Editing a nanobody against flagellar FliJ

The target is the flagellar FliJ protein from Silvanigrellales: MSFRFSLQRILNLREQETIDAELRVEYAKRVIAELKNMIHKERDLYFSDRDELNLCVQKAQIHKVTIYERSLNIRQGRIMELLDNLRSCQSDLEVYQQTLIQARRNQKIIEKLKEIKEKEFRRKESYKEQSVLDEVGNQKYLRTQFQEKGEE

The starting binder is a nanobody, numbered sequentially along its chain: QVQLVESGGGLVQAGDSLTLSCAASGRTFSLYSMGWFRQHPGKEREFVASIARFFDSTYYADSVKGRFTISRDDVKNMVYLQMNSLKPEDTAVYYCAAARSLRPIRGADDYNYWGQGTQVTVSS

Predicted complex (target, then binder):
Amino acid sequence: MSFRFSLQRILNLREQETIDAELRVEYAKRVIAELKNMIHKERDLYFSDRDELNLCVQKAQIHKVTIYERSLNIRQGRIMELLDNLRSCQSDLEVYQQTLIQARRNQKIIEKLKEIKEKEFRRKESYKEQSVLDEVGNQKYLRTQFQEKGEE
Amino acid sequence: QVQLVESGGGLVQAGDSLTLSCAASGRTFSLYSMGWFRQHPGKEREFVASIARFFDSTYYADSVKGRFTISRDDVKNMVYLQMNSLKPEDTAVYYCAAARSLRPIRGADDYNYWGQGTQVTVSS
């Protein structure tokens, strides 16, 4: 009736390790999305400054040209740093994905063992039940034979 | 782009505790994994501890495990190294470092920014 799996605590550990690995993948994806958004915003600001610079050049506003050129250099540096962070996070995501794959494999191994042990348990229970039924049937047969012989 | 300044070093006795602080500049501090390294005279920098942004994932060198604790405060842009049960062998210049990674990083070559260091001296 009740199956007890001797490695259930280890299975629970593997399940928790898989959950933790899944959370790390989700976290990495969120950071990557955040970085992409920051890059898009900074790029938009870069092109806005570039448009303003073109107007300042057209109007020969030399002091404003210097201001916008400095701003463009700063924004370019920021974009480059964000891109470097994005590449590093994408690499980390690949590591987390491989860890998740391995955690799922480790869990599956224990789950497979549990299935095997449960089938063995159920087979033993079925065999015991059949042995009881065979014993009851045998006793009914003997009573019937004893009853019939008593007629003569 | 990220500037790191260590503080809190000094002269202490064996068995004492000391807390090192690392102040980080920049809006992107929270995007970095942080670490502490130390350098004994005439030797290469060696890994002490590292801490990632999320999950409070930490690694410690075997020589400091159980005695040192790394922590971070992303609001104040600070990294701390709590050093307990100090030994003369802990005498070194301690460096704060930052890496572009979601994971705690142990290799010095993977760290992108470094502080100037703070001297810790432990007398017997």

All structures and binding effects here are computed, not measured.

If I introduce F54E+L102K into the binder, does predicted binding go down? Yes, it drops sharply, and no reliable pose emerges. In the starting design, F54 in CDR2 rests on target Y27, while L102 in CDR3 nestles among target Y27, A28, V31, C89, D92 and Y96. Charged replacements probably suit this largely nonpolar patch poorly.

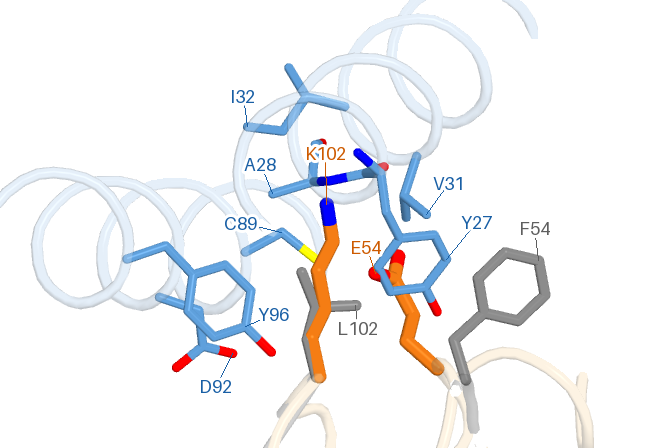
F54E+L102K is laid onto the earlier pose near target Y27, V31 and Y96, with old side chains gray, new ones orange and target residues blue. The close-ups each come from a single predicted structure, whose polar contacts are dashed; the description keeps to bonds found in a majority of the models.

Would F54L+F55K hurt the binder's grip on the target? Yes, it would greatly weaken predicted binding. The binder's paired phenylalanines cover target L23, R24 and Y27, and without them its placement is uncertain. Lysine may be unwelcome beside the positive target R24, though this round cannot separate the edits.

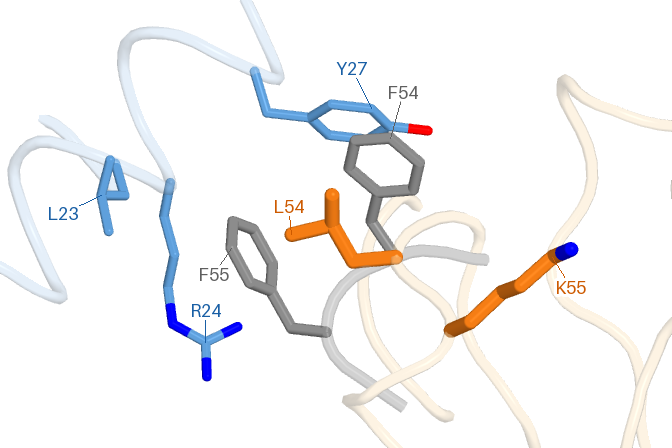
F54L+F55K is shown with target L23, R24 and Y27.

I only have budget for variants that improve predicted binding. Does Y32W+S101A+Y113W qualify? It doesn't; modelled binding goes down, with no dependable pose. Binder Y32 and S101 hydrogen-bond to target E81 and D92 respectively, while binder Y113 only grazes E81. The edits remove hydroxyl groups, which may cost those bonds.

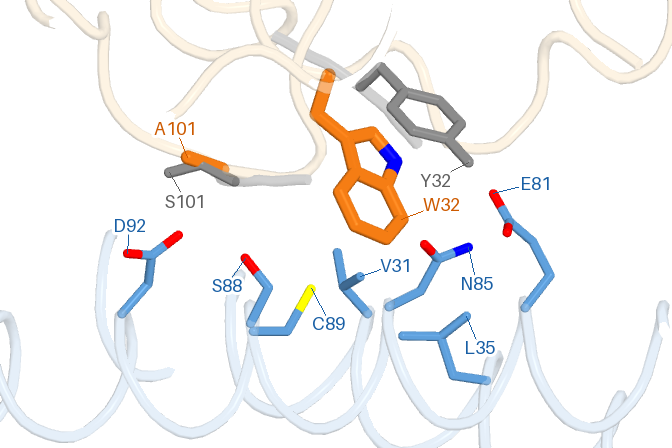
Y32W+S101A appears near target E81, N85 and D92.

So if I introduce L31F+F54L+L102E, does predicted binding go down? Yes, it falls steeply, leaving the pose unresolved. Binder L31 in CDR1 leans on target L35, and binder F54 on target Y27. Both change shape, but the likeliest trouble is glutamate replacing binder L102 among nonpolar residues and beside the negative target D92.

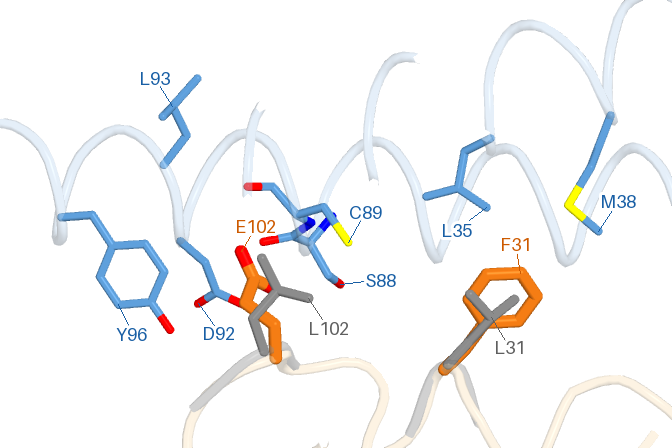
L31F+L102E is overlaid on the earlier pose near target L35, D92 and Y96.

Would R27Q+F54I loosen the binder's hold? No, it is predicted to improve it, and this becomes the best design so far. Binder R27 has no steady contact, whereas Q27 meets target E81, as binder Y113 now does. I54 keeps target Y27 and adds target R24 and Y96. A branched side chain may fit better here, although either edit could supply the gain.

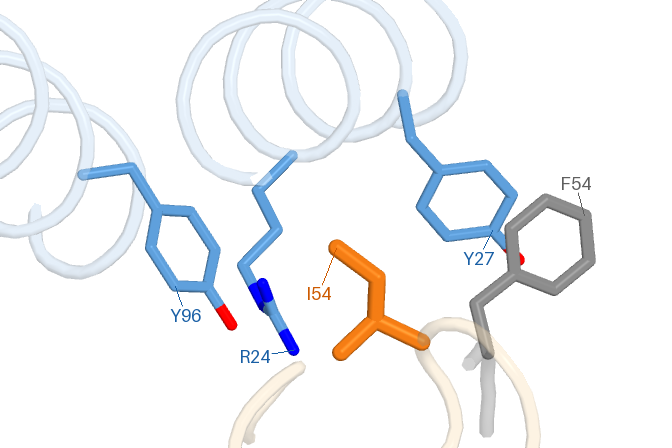
F54I is shown among target R24, Y27 and Y96.

Does T28V+R100G earn a place in my budget? It doesn't; predicted binding falls far below the best design so far, and the pose becomes uncertain. Binder T28 hardly reaches target M38, but binder R100 forms salt bridges with target E81 and D84. Glycine removes that charge pairing and makes the loop more flexible, probably the larger loss.

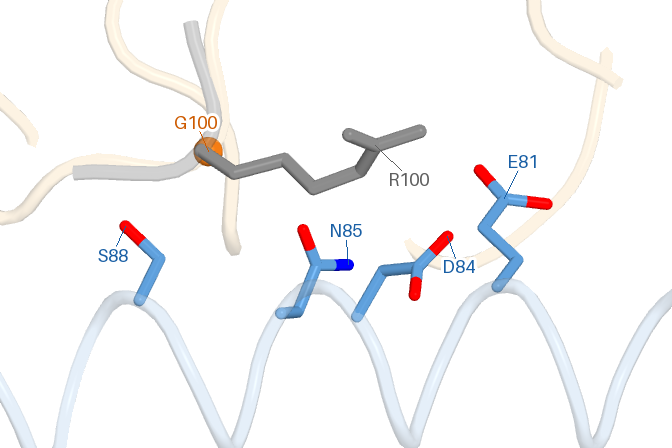
R100G appears beside target E81, D84, N85 and S88.

If I introduce L31Q+R100E, does modelled binding go down? Yes, it drops heavily, with no convincing placement. Glutamine makes the binder's contact with target L35 polar, while glutamate puts a negative charge where arginine pairs with target E81 and D84. Repulsion is a plausible contributor.

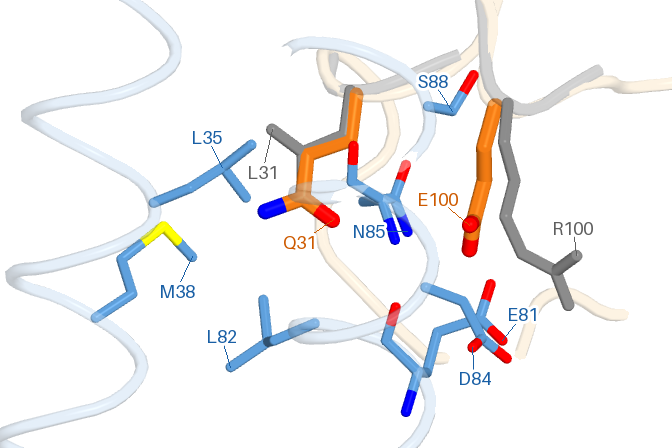
L31Q+R100E is laid onto the earlier pose near target L35, E81 and D84.

Would Y32P+L102T+R103T hurt the grip? Yes, predicted binding would be much weaker, and no clear pose remains. Proline cannot reproduce binder Y32's hydrogen bonds to target E81 and N85. Threonine offers less nonpolar surface than binder L102 and lacks the charge for R103's salt bridge to target D92. Any of these losses could matter.

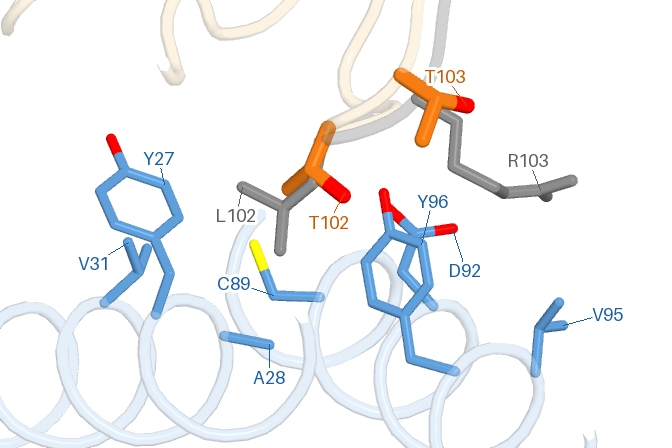
L102T+R103T is overlaid on the earlier pose near target V31, D92 and Y96.

I can only pay for improvements, so does L31I+Y113F qualify? It qualifies; predicted binding goes up, and both edits carry forward. I31 keeps target L35 and adds M38, L82 and N85, with a backbone hydrogen bond to the last. F113 gives up a hydrogen bond to target E81 but still lies against it. Elsewhere, target N85 trades its bond with binder Y32 for one with R53, and binder Q27 leaves target E81. Isoleucine's broader packing may explain the gain, but neither edit is tested alone.

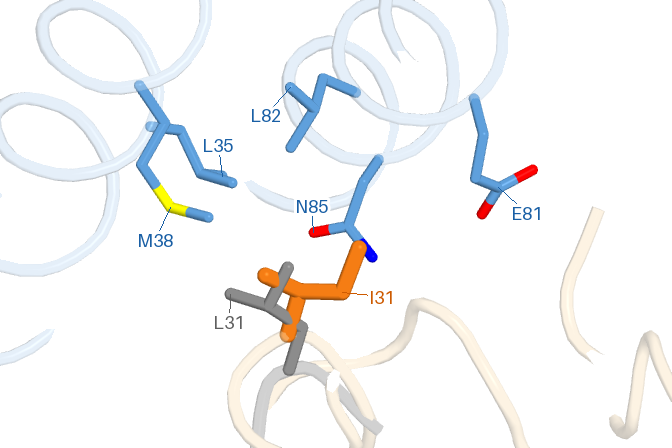
L31I is shown among target L35, M38, L82 and N85.

So if I introduce I54D+R100S, does predicted binding go down? Yes, it drops. D54 gains a salt bridge to target R24 and a hydrogen bond to target Y96. However, S100 offers only a backbone bond to target S88 in place of the bridges to E81 and D84, and binder I31 loses its nonpolar contacts. The losses apparently outweigh the gains.

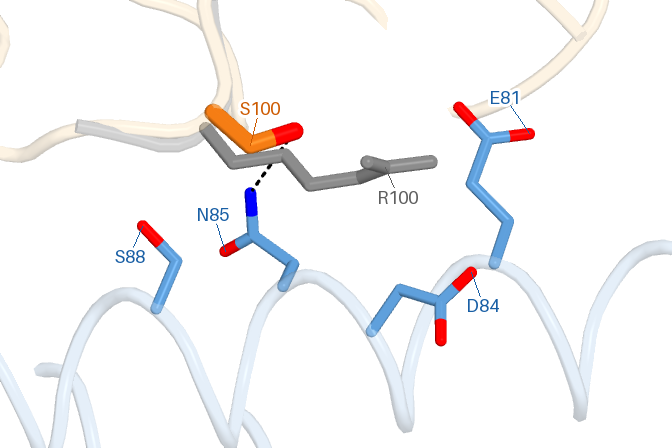
R100S appears with target E81, D84, N85 and S88.

Would M34V+A108T+Y111V weaken the binder's hold? No, it is predicted to strengthen it, and these edits join the best design so far. None of these positions steadily touches the target, before or after. Binder R53 gains a backbone hydrogen bond to target Y27, while binder I31 and F55 lose target L82 and Y27 respectively. The contacts do not explain the gain; altered loop support is one possibility.

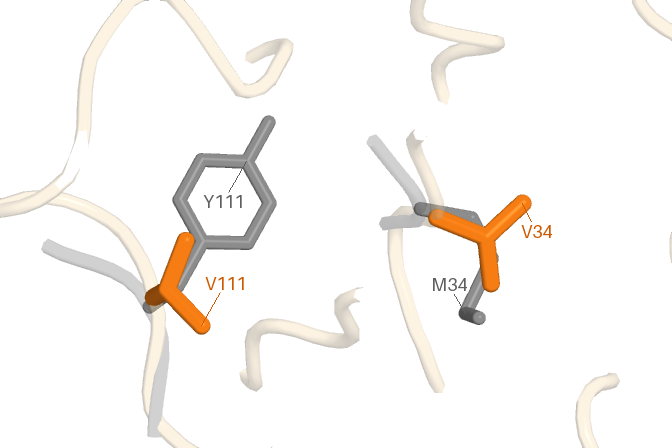
M34V+Y111V is shown with no target residue close enough to draw.

Is T28Y+I31K+S101D worth my budget? It isn't; computed binding plunges, and the binder adopts a different pose. Y28 and K31 make no steady contact, so I31's packing against target L35, M38 and N85 is gone. D101 pairs with target R24, whereas serine bonds to target D92. Repulsion from D92 and the lost packing may together drive the move.

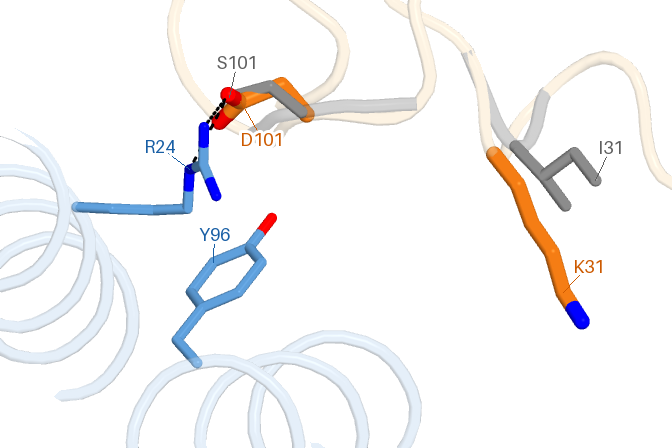
I31K+S101D is shown near target R24 and Y96, with the old binder laid onto the new pose.

If I introduce G26Q+I31S+R53M, does predicted binding go down? Yes, by a wide margin, and the pose is unreliable. Binder G26 merely brushes target R78, so the other edits seem likelier causes. Serine lacks I31's nonpolar bulk, and methionine is a poor substitute for R53 in hydrogen-bonding to target N85.

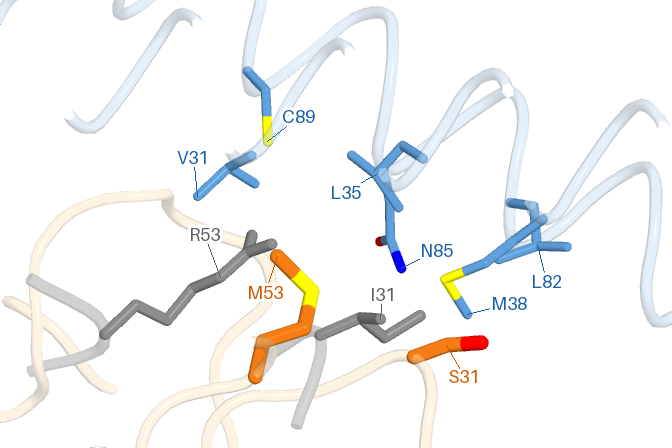
I31S+R53M appears among target L35, M38, L82 and N85.

Would R53W+S101H hurt the grip? Yes, it would severely weaken modelled binding, leaving no trustworthy pose. Binder R53 hydrogen-bonds to target Y27 and N85, and binder S101 to target D92. Rigid rings may crowd these sites and disturb the bonds.

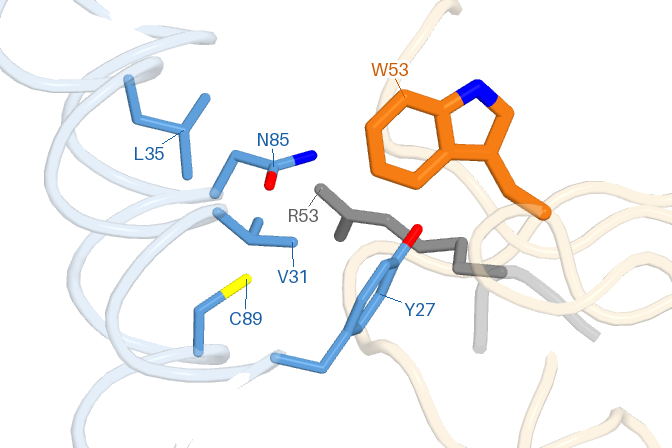
R53W is overlaid on the earlier pose near target Y27, V31 and N85.

With a budget for improvements only, can I include R100S+L102F? No; predicted binding is far lower, and the placement is in doubt. Serine again forfeits the salt bridges to target E81 and D84, while phenylalanine may be too large for leucine's niche by target A28, V31 and C89. The earlier R100S variant keeps a pose, which casts suspicion on L102F, though the designs differ elsewhere too.

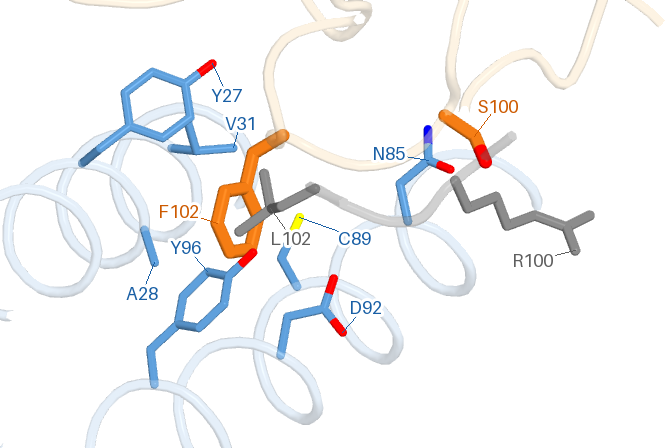
R100S+L102F is shown with target A28, V31, N85 and C89.

So if I introduce R100G+L102I, does predicted binding go down? Yes, it drops sharply, without a settled pose. Isoleucine preserves binder L102's size and nonpolar character but branches differently, while glycine erases R100's salt bridges. Since the other R100G variant also fares badly, this round says little about isoleucine itself.

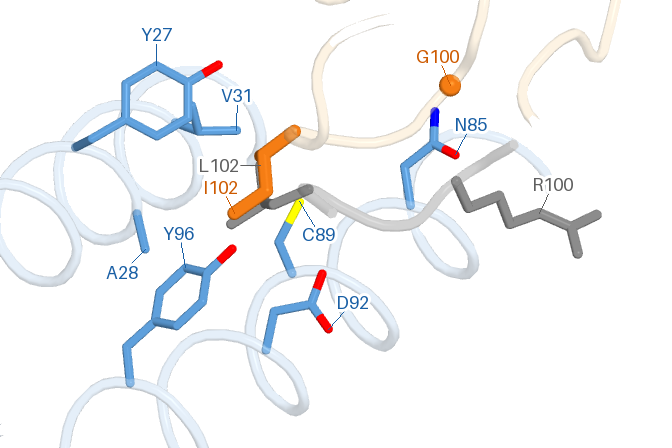
R100G+L102I appears near target V31, N85, D92 and Y96.

The best design overall carries R27Q+L31I+M34V+F54I+A108T+Y111V+Y113F. It is predicted to bind far better than the start, with moderate confidence in its modelled interface.

Its sequence is: QVQLVESGGGLVQAGDSLTLSCAASGQTFSIYSVGWFRQHPGKEREFVASIARIFDSTYYADSVKGRFTISRDDVKNMVYLQMNSLKPEDTAVYYCAAARSLRPIRGTDDVNFWGQGTQVTVSS

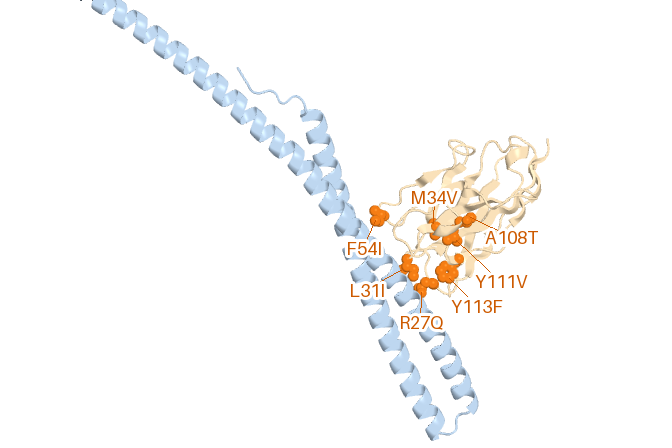
The final complex has the target in pale blue and the binder in pale orange, with side chains that differ from the start as orange spheres.

What does this helical face of FliJ want? The predictions favor branched nonpolar side chains on the binder: I31 against target L35 and M38, I54 against target Y27 and Y96, and L102 among target A28, V31, C89 and Y96. Binder F55 adds an aromatic contact with target L23, and binder Y32 and F113 rest against target E81.

They also favor positive charges and hydrogen-bond donors facing the target's polar residues: binder R100 for target E81 and D84, a small S101 and a charged R103 for target D92, and R53 for target N85. Edits away from the interface can help too. Variants that put charge at binder positions 31 or 102, remove R100 or replace S101 all fare worse in the predictions, although each of these lessons is inferred from edits made in combination.